User: The site I'm looking at mixes several acidic side chains with small greasy patches and stretches of exposed backbone, so a binder has to satisfy charge, shape and hydrogen bonds all at once. The target is the RNA-binding protein KhpA from an actinomycetote, and the binder is a nanobody. Here are the sequences, numbered straight along each chain.
Target: MSDLAPRAHAVLAHLCTSIVDHPDEVSIETVVDGDKAVRFDVSVHNEDMGRVIGRRGRVASAIRTVVNAAGSTEGVSCKVEFID
Starting binder: DVQLVESGGGLVNPGGSLRLSCAASGRTFSDYYMGWFRQAPGKEREFVVAILLTGTTLDAVSLEGRFTISRDNAKNTVYLQINSLRPEDTAVYYCASIRIRYGANGRYTVKPDYWGQGTLVTVSS

Here is the predicted structure of the unmutated complex.
Amino acid sequence: MSDLAPRAHAVLAHLCTSIVDHPDEVSIETVVDGDKAVRFDVSVHNEDMGRVIGRRGRVASAIRTVVNAAGSTEGVSCKVEFID
Amino acid sequence: DVQLVESGGGLVNPGGSLRLSCAASGRTFSDYYMGWFRQAPGKEREFVVAILLTGTTLDAVSLEGRFTISRDNAKNTVYLQINSLRPEDTAVYYCASIRIRYGANGRYTVKPDYWGQGTLVTVSS
């Protein structure tokens, strides 16, 4: 779990594992992206990428919104990238 | 870039203790997760222990808590305290800046970015 934005990290992990068919393949890397700023690089099973992105990116957009809101309560700006 | 220089290695008796240091220079030390790795002769480099930005530590389970990491951000230095030394702890010890990837069920992977040159620890058999 990220030590800079632990709530945002936990929210991201929960959302991704709830959406996918292979939750044991979900992993998250925290990258420091400036002062009080982190980027979460999310990897999922290849068959699940469509689920986390969603049609026209709508699921990814919703995930980013919720995660950044959680990060704001911790004083940390949080970005989310879904990596392949 | 960050430059890392380890020191404090040497010859020690079984059951002894040793403290290694890792001096960092270059870009902002306080922005890096830091870790220690080791490489025994003929083996692959393996993770020992890490320290995160807030002081949270992560240990390799197989080392039974004998290895304690700490950091002093004012001195840009990371320390490794090694207790109850055994001959199998003989290795070159490397300091590294790291990233951490968290997976399912508390699993994680440590990904080194920048390495020091290493310091040799020899435990007499």
What should I know before we change anything?

Expert: Nothing here has been tested at the bench: the structures, and every verdict on binding, come from a model's predictions. In the starting pose, the binder's CDR2 lies along the target's Asp3, while CDR3 reaches Met1, Ile28 and Glu29. Each trial alters the current lead, and only a variant predicted to bind better replaces it.

User: Trial 1 is Y33L/T54K. Tyr33, in CDR1, hydrogen-bonds to the target's Asp3. Thr54, in CDR2, also holds Asp3, through both its backbone and its side chain. Does the Y33L/T54K variant show enhanced affinity over the current lead?

Expert: No, the predicted affinity is greatly diminished, so the starting design stays the lead. The model finds no dependable way to dock this variant, which leaves no new contacts to read. Leucine can't form tyrosine's hydrogen bond, and that may contribute, but the two mutations can't be separated.

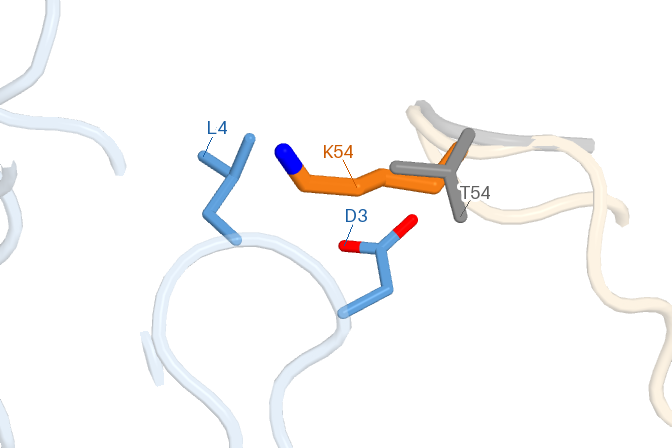
Close-up of T54K beside target residues Asp3 and Leu4, with the old side chain in gray, the new one in orange and the target in blue. These views use one predicted model apiece and draw its polar contacts as dashes; the discussion ignores those that don't recur across predictions.

User: Trial 2 is Y33T/L53V/Y102N. Tyr33 is the Asp3 partner again. Leu53, in CDR2, gives Asp3 a backbone hydrogen bond and rests against the target's Leu4. Tyr102, in CDR3, lies against Met1 and His9, bonds to the backbone of Met1, and pairs backbone to backbone with Ile28. Say whether this raises binding.

Expert: It doesn't; the model expects it to lower binding severely, and the lead is unchanged. Again the docked position is too uncertain to interpret. Two tyrosines give way to much smaller side chains, so lost contact area is a plausible cause, though no single mutation can be blamed.

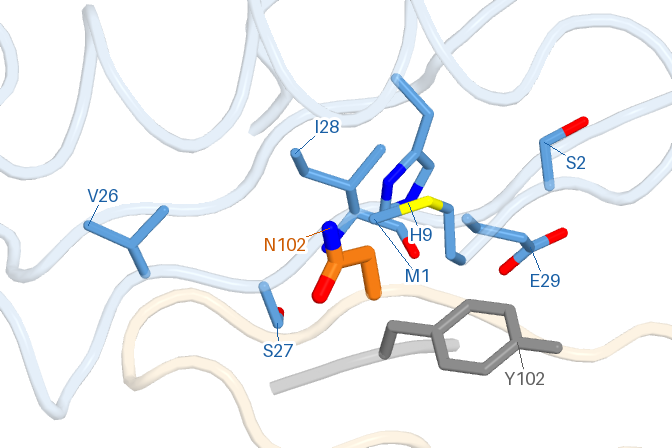
Close-up of Y102N, laid onto the earlier design's pose, near target residues Met1, His9 and Ile28.

User: Trial 3 is D31R/T54R/Y102E. Asp31, in CDR1, only grazes the target's Val32. Thr54 and Tyr102 have the contacts we've described. Is D31R/T54R/Y102E deleterious to binding of the target?

Expert: No; it is predicted to be advantageous, and all three mutations carry forward. Arg31 now forms a salt bridge with the target's Asp35 and lies against Val32 and Gly34. Arg54 keeps the backbone bond to Asp3 and adds contact with Leu4, although it sits near the like-charged Lys36. Glu102 keeps its place by Met1, His9 and Ile28. Swapping an acid for a base next to Asp35 probably helps, but the trial doesn't show how much each mutation matters.

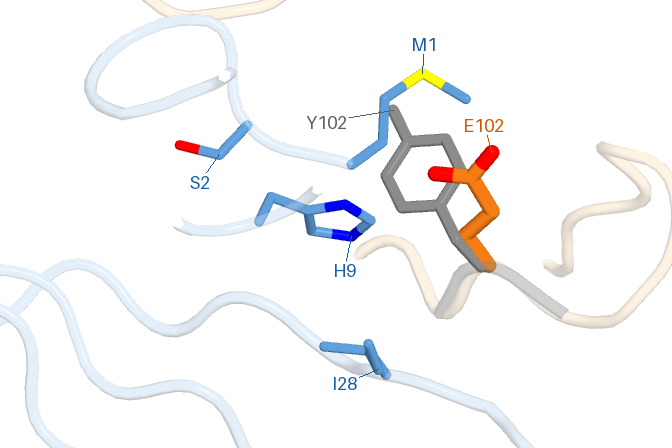
Close-up of Y102E near target residues Met1, Ser2, His9 and Ile28.

User: Trial 4 is I100E/E102L. Ile100, in CDR3, makes only slight contact with Met1, Ile28, Glu29 and Thr30. Glu102 rests on Met1 and His9 and pairs with the backbone of Ile28. Does I100E/E102L help or hurt?

Expert: It hurts, and badly, according to the prediction; the lead stays put. The variant has no pose the model trusts. One possible reason is that Glu100 would put a negative charge near the target's Glu29, but E102L changes at the same time.

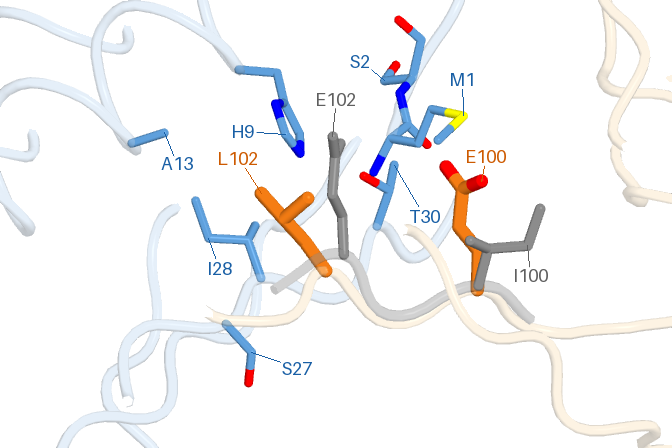
Close-up of I100E and E102L, laid onto the earlier design's pose, near target residues Met1, His9, Ile28 and Thr30.

User: Trial 5 is L52Y/I100L/R101K. Leu52, in CDR2, rests on Met1 and Asp3, and Ile100 is the light contact from before. Arg101, in CDR3, forms a salt bridge with Glu29, and its side chain hydrogen-bonds to Ser27 and to the backbone of Ser27 and Asp41. Does this variant represent an improvement in binding to the target?

Expert: No, the model predicts a steep regression, and the lead is kept. No reliable pose emerges. Lysine preserves arginine's positive charge but has fewer groups for hydrogen bonding, so it may not replace that whole network. The other two mutations could also contribute.

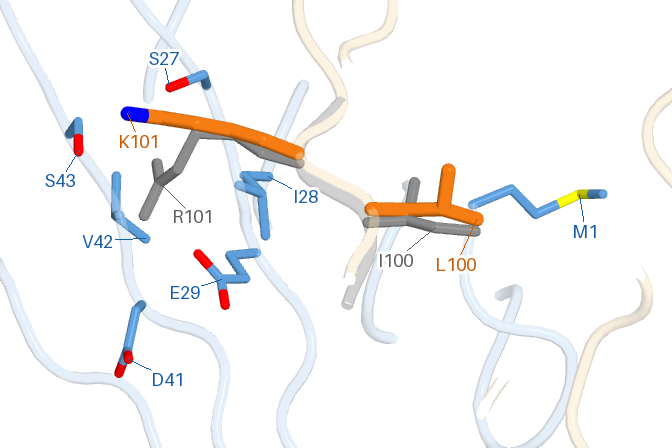
Close-up of I100L and R101K near target residues Met1, Ser27, Glu29 and Asp41.

User: Trial 6 is I100K/E102L. It changes the same two CDR3 positions as trial 4, with the same old contacts, but residue 100 becomes basic instead of acidic. If you tried it in the binder, what outcome for binding would you anticipate?

Expert: A large decline, by the model's estimate, with no change of lead. The binding position is once more unresolved. Since either charge at 100 fails alongside E102L, charge repulsion at 100 can't be the whole story. Perhaps a charged group simply suits that spot poorly, or Leu102 is the problem; these trials can't tell us which.

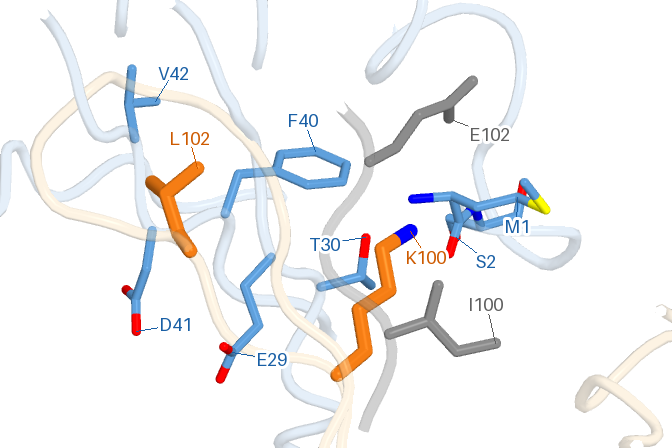
Close-up of I100K and E102L, laid onto the earlier design's pose, near target residues Met1, Glu29, Thr30 and Asp41.

User: Trial 7 is G103F alone. Gly103, in CDR3, has no side chain and just brushes Val26 and Ser27. Does the G103F variant show enhanced affinity over the current lead?

Expert: Yes, it is predicted to be enhanced, and G103F joins the lead. Phe103 now lies against Ser27, and Leu52 picks up contact with Ser2. There are losses too: Ala104 leaves Asp24, and Lys111 gives up its salt bridge with Glu29. The extra surface of an aromatic ring probably outweighs them, though the contacts alone don't prove it.

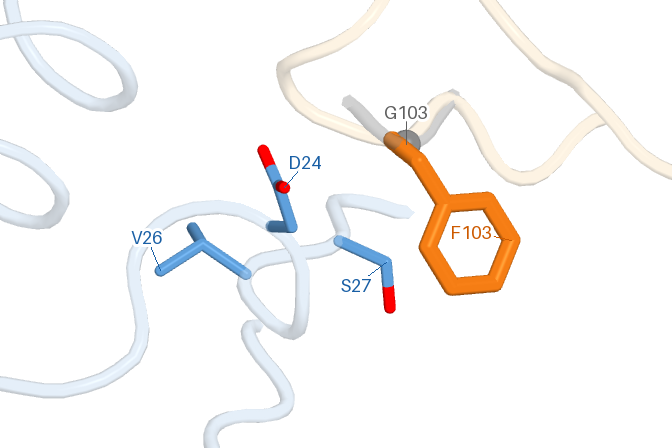
Close-up of G103F near target residues Asp24, Val26 and Ser27.

User: Trial 8 is Y33W alone. In the current lead, Tyr33 hydrogen-bonds to the backbone of Met1. Say whether Y33W raises binding.

Expert: It doesn't; predicted binding is plainly lower, and Tyr33 stays. Trp33 does gain contact with Ser2, Thr30 and Val32, but the bond to Met1 from this position is gone, and Arg31 loses its contact with Val32 and Gly34. Bulk apparently doesn't make up for tyrosine's hydroxyl here.

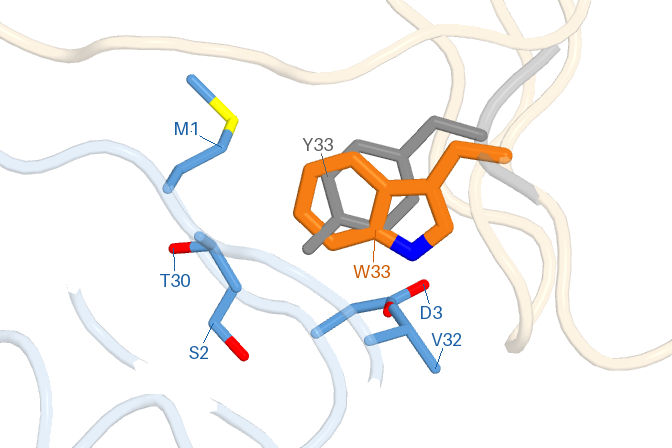
Close-up of Y33W near target residues Met1, Ser2, Thr30 and Val32.

User: Trial 9 is S30T/R101V/Y108E. Ser30, in CDR1, sits at the fringe near Asp35. Arg101 has its network around Ser27, Glu29 and Asp41. Tyr108, in CDR3, rests on Met1. Is S30T/R101V/Y108E deleterious to binding of the target?

Expert: Yes, strongly deleterious in the prediction, so the lead remains. Val101 still touches Glu29 but has none of arginine's hydrogen bonds or its salt bridge, and Glu108 has no lasting contact. Glu102 gains bonds to Met1 and His9, which don't rescue the variant. Losing the charged, polar side chain at 101 is a likely factor, with Y108E a possible second.

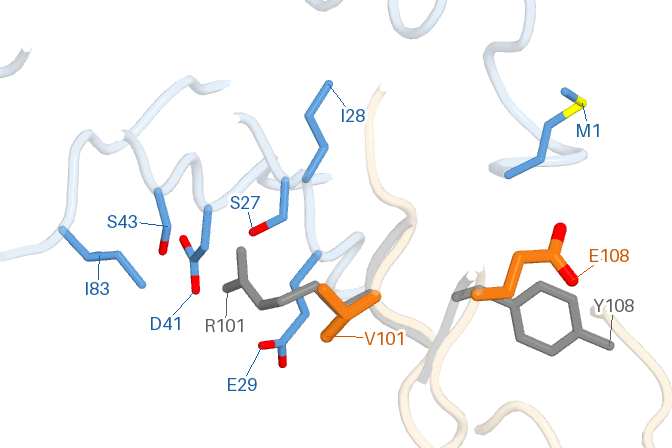
Close-up of R101V and Y108E near target residues Met1, Ser27, Glu29 and Asp41.

User: Trial 10 is R99D alone. Arg99, in CDR3, lies against Glu29 and forms a salt bridge with it. Does R99D help or hurt?

Expert: It is predicted to hurt, plainly though not drastically, and Arg99 is retained. Asp99 still touches Glu29, but now two negative charges face each other. An attraction has probably become a repulsion.

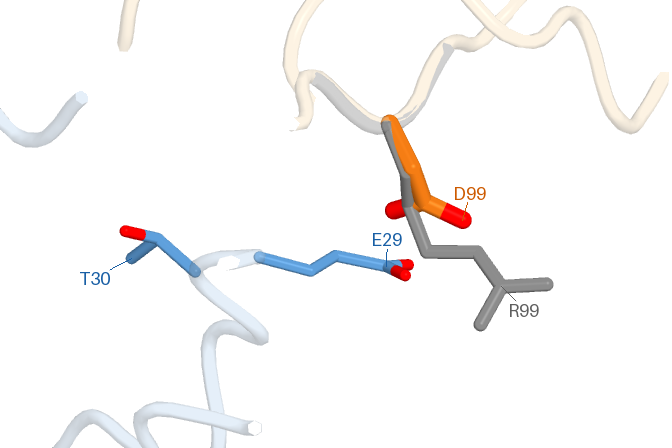
Close-up of R99D near target residues Glu29 and Thr30.

User: Trial 11 is G55S/R101Y. Gly55, in CDR2, gives Asp3 a backbone hydrogen bond, and Arg101 is the Ser27, Glu29 and Asp41 anchor. Does the G55S/R101Y variant represent an improvement in binding to the target?

Expert: No, a large regression is predicted, and the lead holds. The model can't place the variant with any certainty. Tyrosine is polar but carries no positive charge to pair with Glu29, which may be the cost, although G55S could add to it.

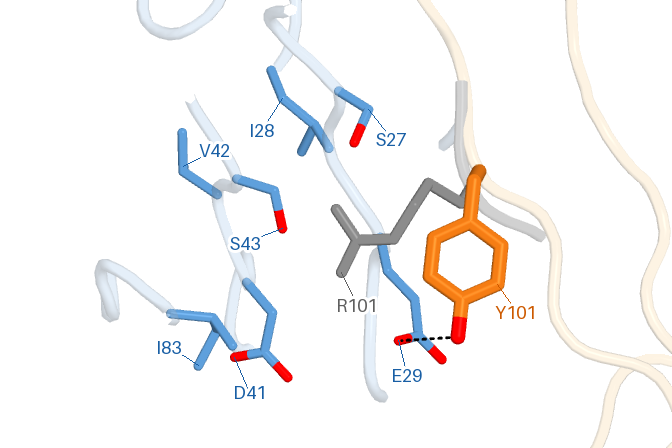
Close-up of R101Y near target residues Ser27, Glu29, Asp41 and Ser43.

User: Trial 12 is R54S/R101Y/E102Y. Arg54 bonds to Asp3 through its backbone and lies on Asp3 and Leu4. Arg101 has the same network, and Glu102 still touches Met1 and His9 while pairing with Ile28. What outcome for binding would you anticipate?

Expert: A steep decline, as modelled, and the lead is untouched. With no trustworthy pose, the cause stays open. This variant also removes two positive charges from a surface rich in acids, a reasonable suspect.

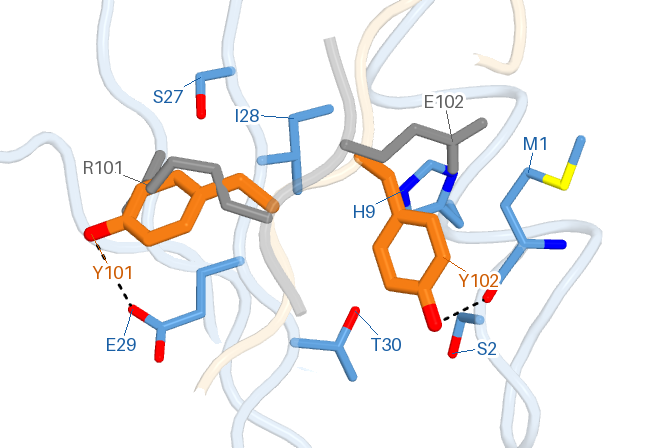
Close-up of R101Y and E102Y near target residues Met1, His9, Ser27, Ile28 and Glu29.

User: Trial 13 is L52H/L53V/A104W. Leu52 touches Met1, Ser2 and Asp3. Leu53 bonds to Asp3 through its backbone and now rests on Val32. Ala104, in CDR3, pairs backbone to backbone with Val26. Does this variant show enhanced affinity over the current lead?

Expert: No, affinity is predicted to be much diminished, and the lead stands. The docking is unresolved. Tryptophan is far larger than alanine and may not fit where the two backbones pair, but L52H also swaps a greasy side chain for a polar one.

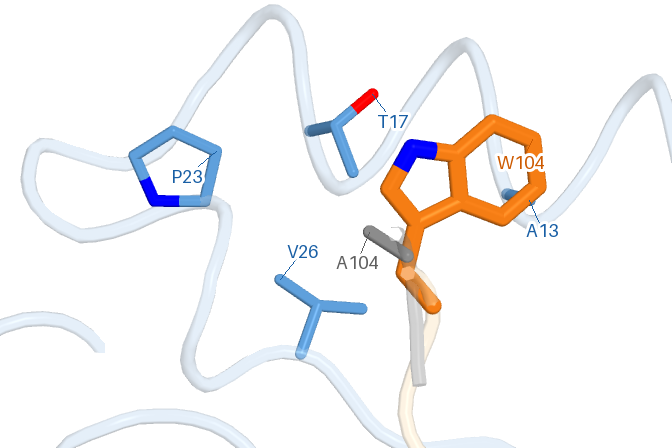
Close-up of A104W near target residues Ala13, Thr17, Pro23 and Val26.

User: Trial 14 is L53D/R54E/R101H. Leu53 and Arg54 both bond to Asp3 through their backbones, with side chains on Val32 and on Asp3 and Leu4 respectively. Arg101 is the Glu29 partner. Say whether this raises binding.

Expert: It doesn't; it is expected to lower binding sharply, and the lead carries on. No clear pose comes out. Two new acids beside Asp3 probably repel it, while R101H may weaken the hold on Glu29.

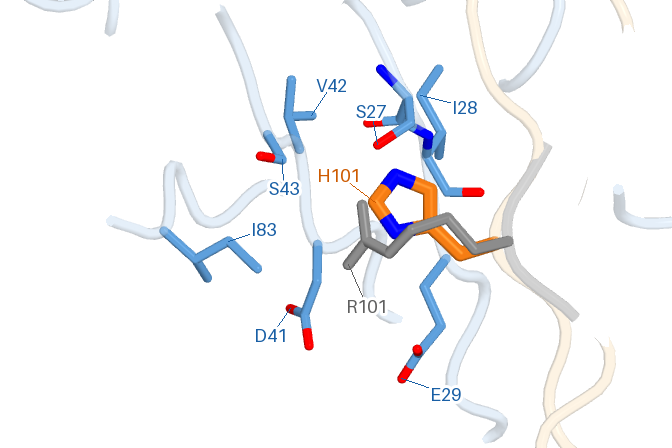
Close-up of R101H, laid onto the earlier design's pose, near target residues Ser27, Glu29, Asp41 and Ser43.

User: Trial 15 is Y32L/L53V. Tyr32, in CDR1, has no lasting contact with the target. Leu53 has the Asp3 backbone bond and the Val32 contact. Is Y32L/L53V deleterious to binding of the target?

Expert: No; the model rates it advantageous, and both mutations enter the lead. Leu32 still makes no lasting contact, and Val53 keeps both of leucine's interactions. Arg31 gains contact with Asp33. That is a small change, so the contacts don't really explain the gain, nor which mutation brings it.

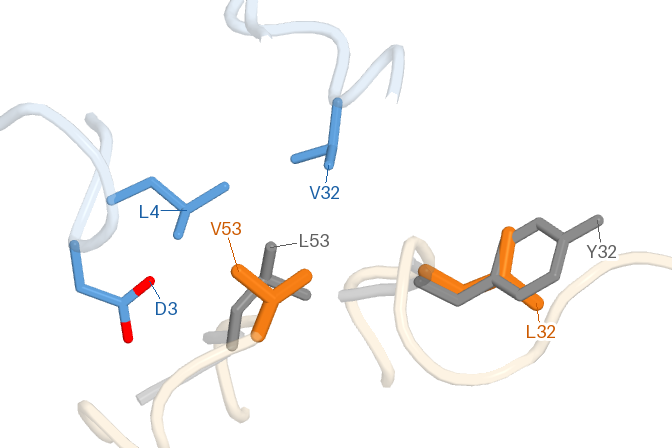
Close-up of Y32L and L53V near target residues Asp3, Leu4 and Val32.

User: Trial 16 is Y33S/L52I/I100L. Tyr33 bonds to the backbone of Met1, Leu52 covers Met1, Ser2 and Asp3, and Ile100 lightly meets Ile28, Glu29 and Thr30. Does Y33S/L52I/I100L help or hurt?

Expert: It is predicted to hurt badly, and the lead keeps its place. Ser33 has no lasting contact, and Ile52 touches only Asp3. Leu100 does reach Met1, but Arg31 loses its contact with Asp33 and Val53 its backbone bond to Asp3. Serine is probably too small to do tyrosine's job, though the trial doesn't isolate it.

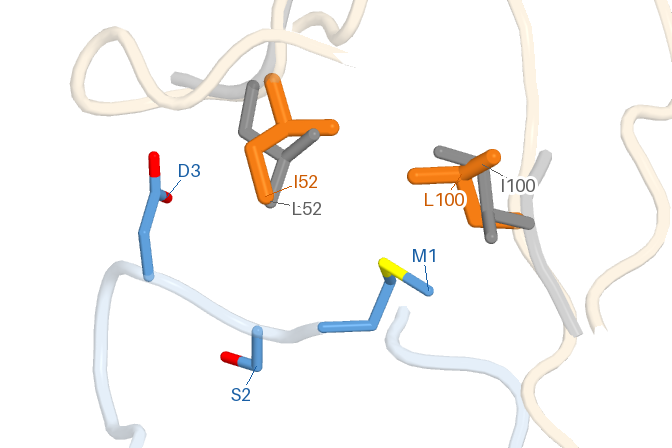
Close-up of L52I and I100L near target residues Met1, Ser2 and Asp3.

User: So which design comes out on top?

Expert: The trial 15 variant, predicted to bind far better than the starting design. It combines D31R, Y32L, L53V, T54R, Y102E and G103F.
Best design: DVQLVESGGGLVNPGGSLRLSCAASGRTFSRLYMGWFRQAPGKEREFVVAILVRGTTLDAVSLEGRFTISRDNAKNTVYLQINSLRPEDTAVYYCASIRIREFANGRYTVKPDYWGQGTLVTVSS

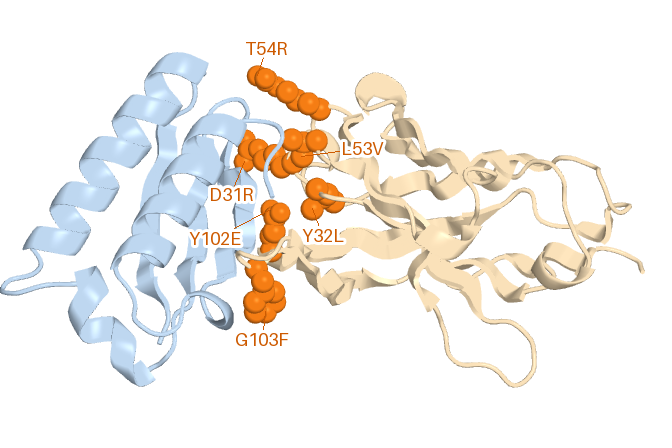
The whole final complex, with the target in pale blue, the binder in pale orange and the side chains that differ from the start as orange spheres.

User: What does this target want from a binder, then?

Expert: The predictions favor positive charge facing its acids. Arg99 pairs with Glu29, and reversing that charge alone costs binding. Arg101 meets Glu29, Ser27 and Asp41; lysine, valine, tyrosine and histidine all appear there in failed variants, always with other mutations. Arginine at 31 suits the acidic stretch around Asp33 and Asp35, though it was never tried alone.

They also favor a CDR2 backbone that stays along Asp3, through residues 53 to 56. Valine works at 53, while acids at 53 and 54 appear only in a failed combination. Leu52 and Leu58 offer greasy contact to Met1, and every replacement of Leu52 sits in a failed group.

Keep tyrosine at 33: tryptophan alone is worse, and leucine, threonine and serine fail in company. In CDR3, phenylalanine at 103 helps by itself. Glutamate at 102 belongs to the best design, and leucine there fails twice, each time with a charged residue at 100. Avoid putting acids near Glu29 or Asp3, and be wary of trading Arg101 for anything else.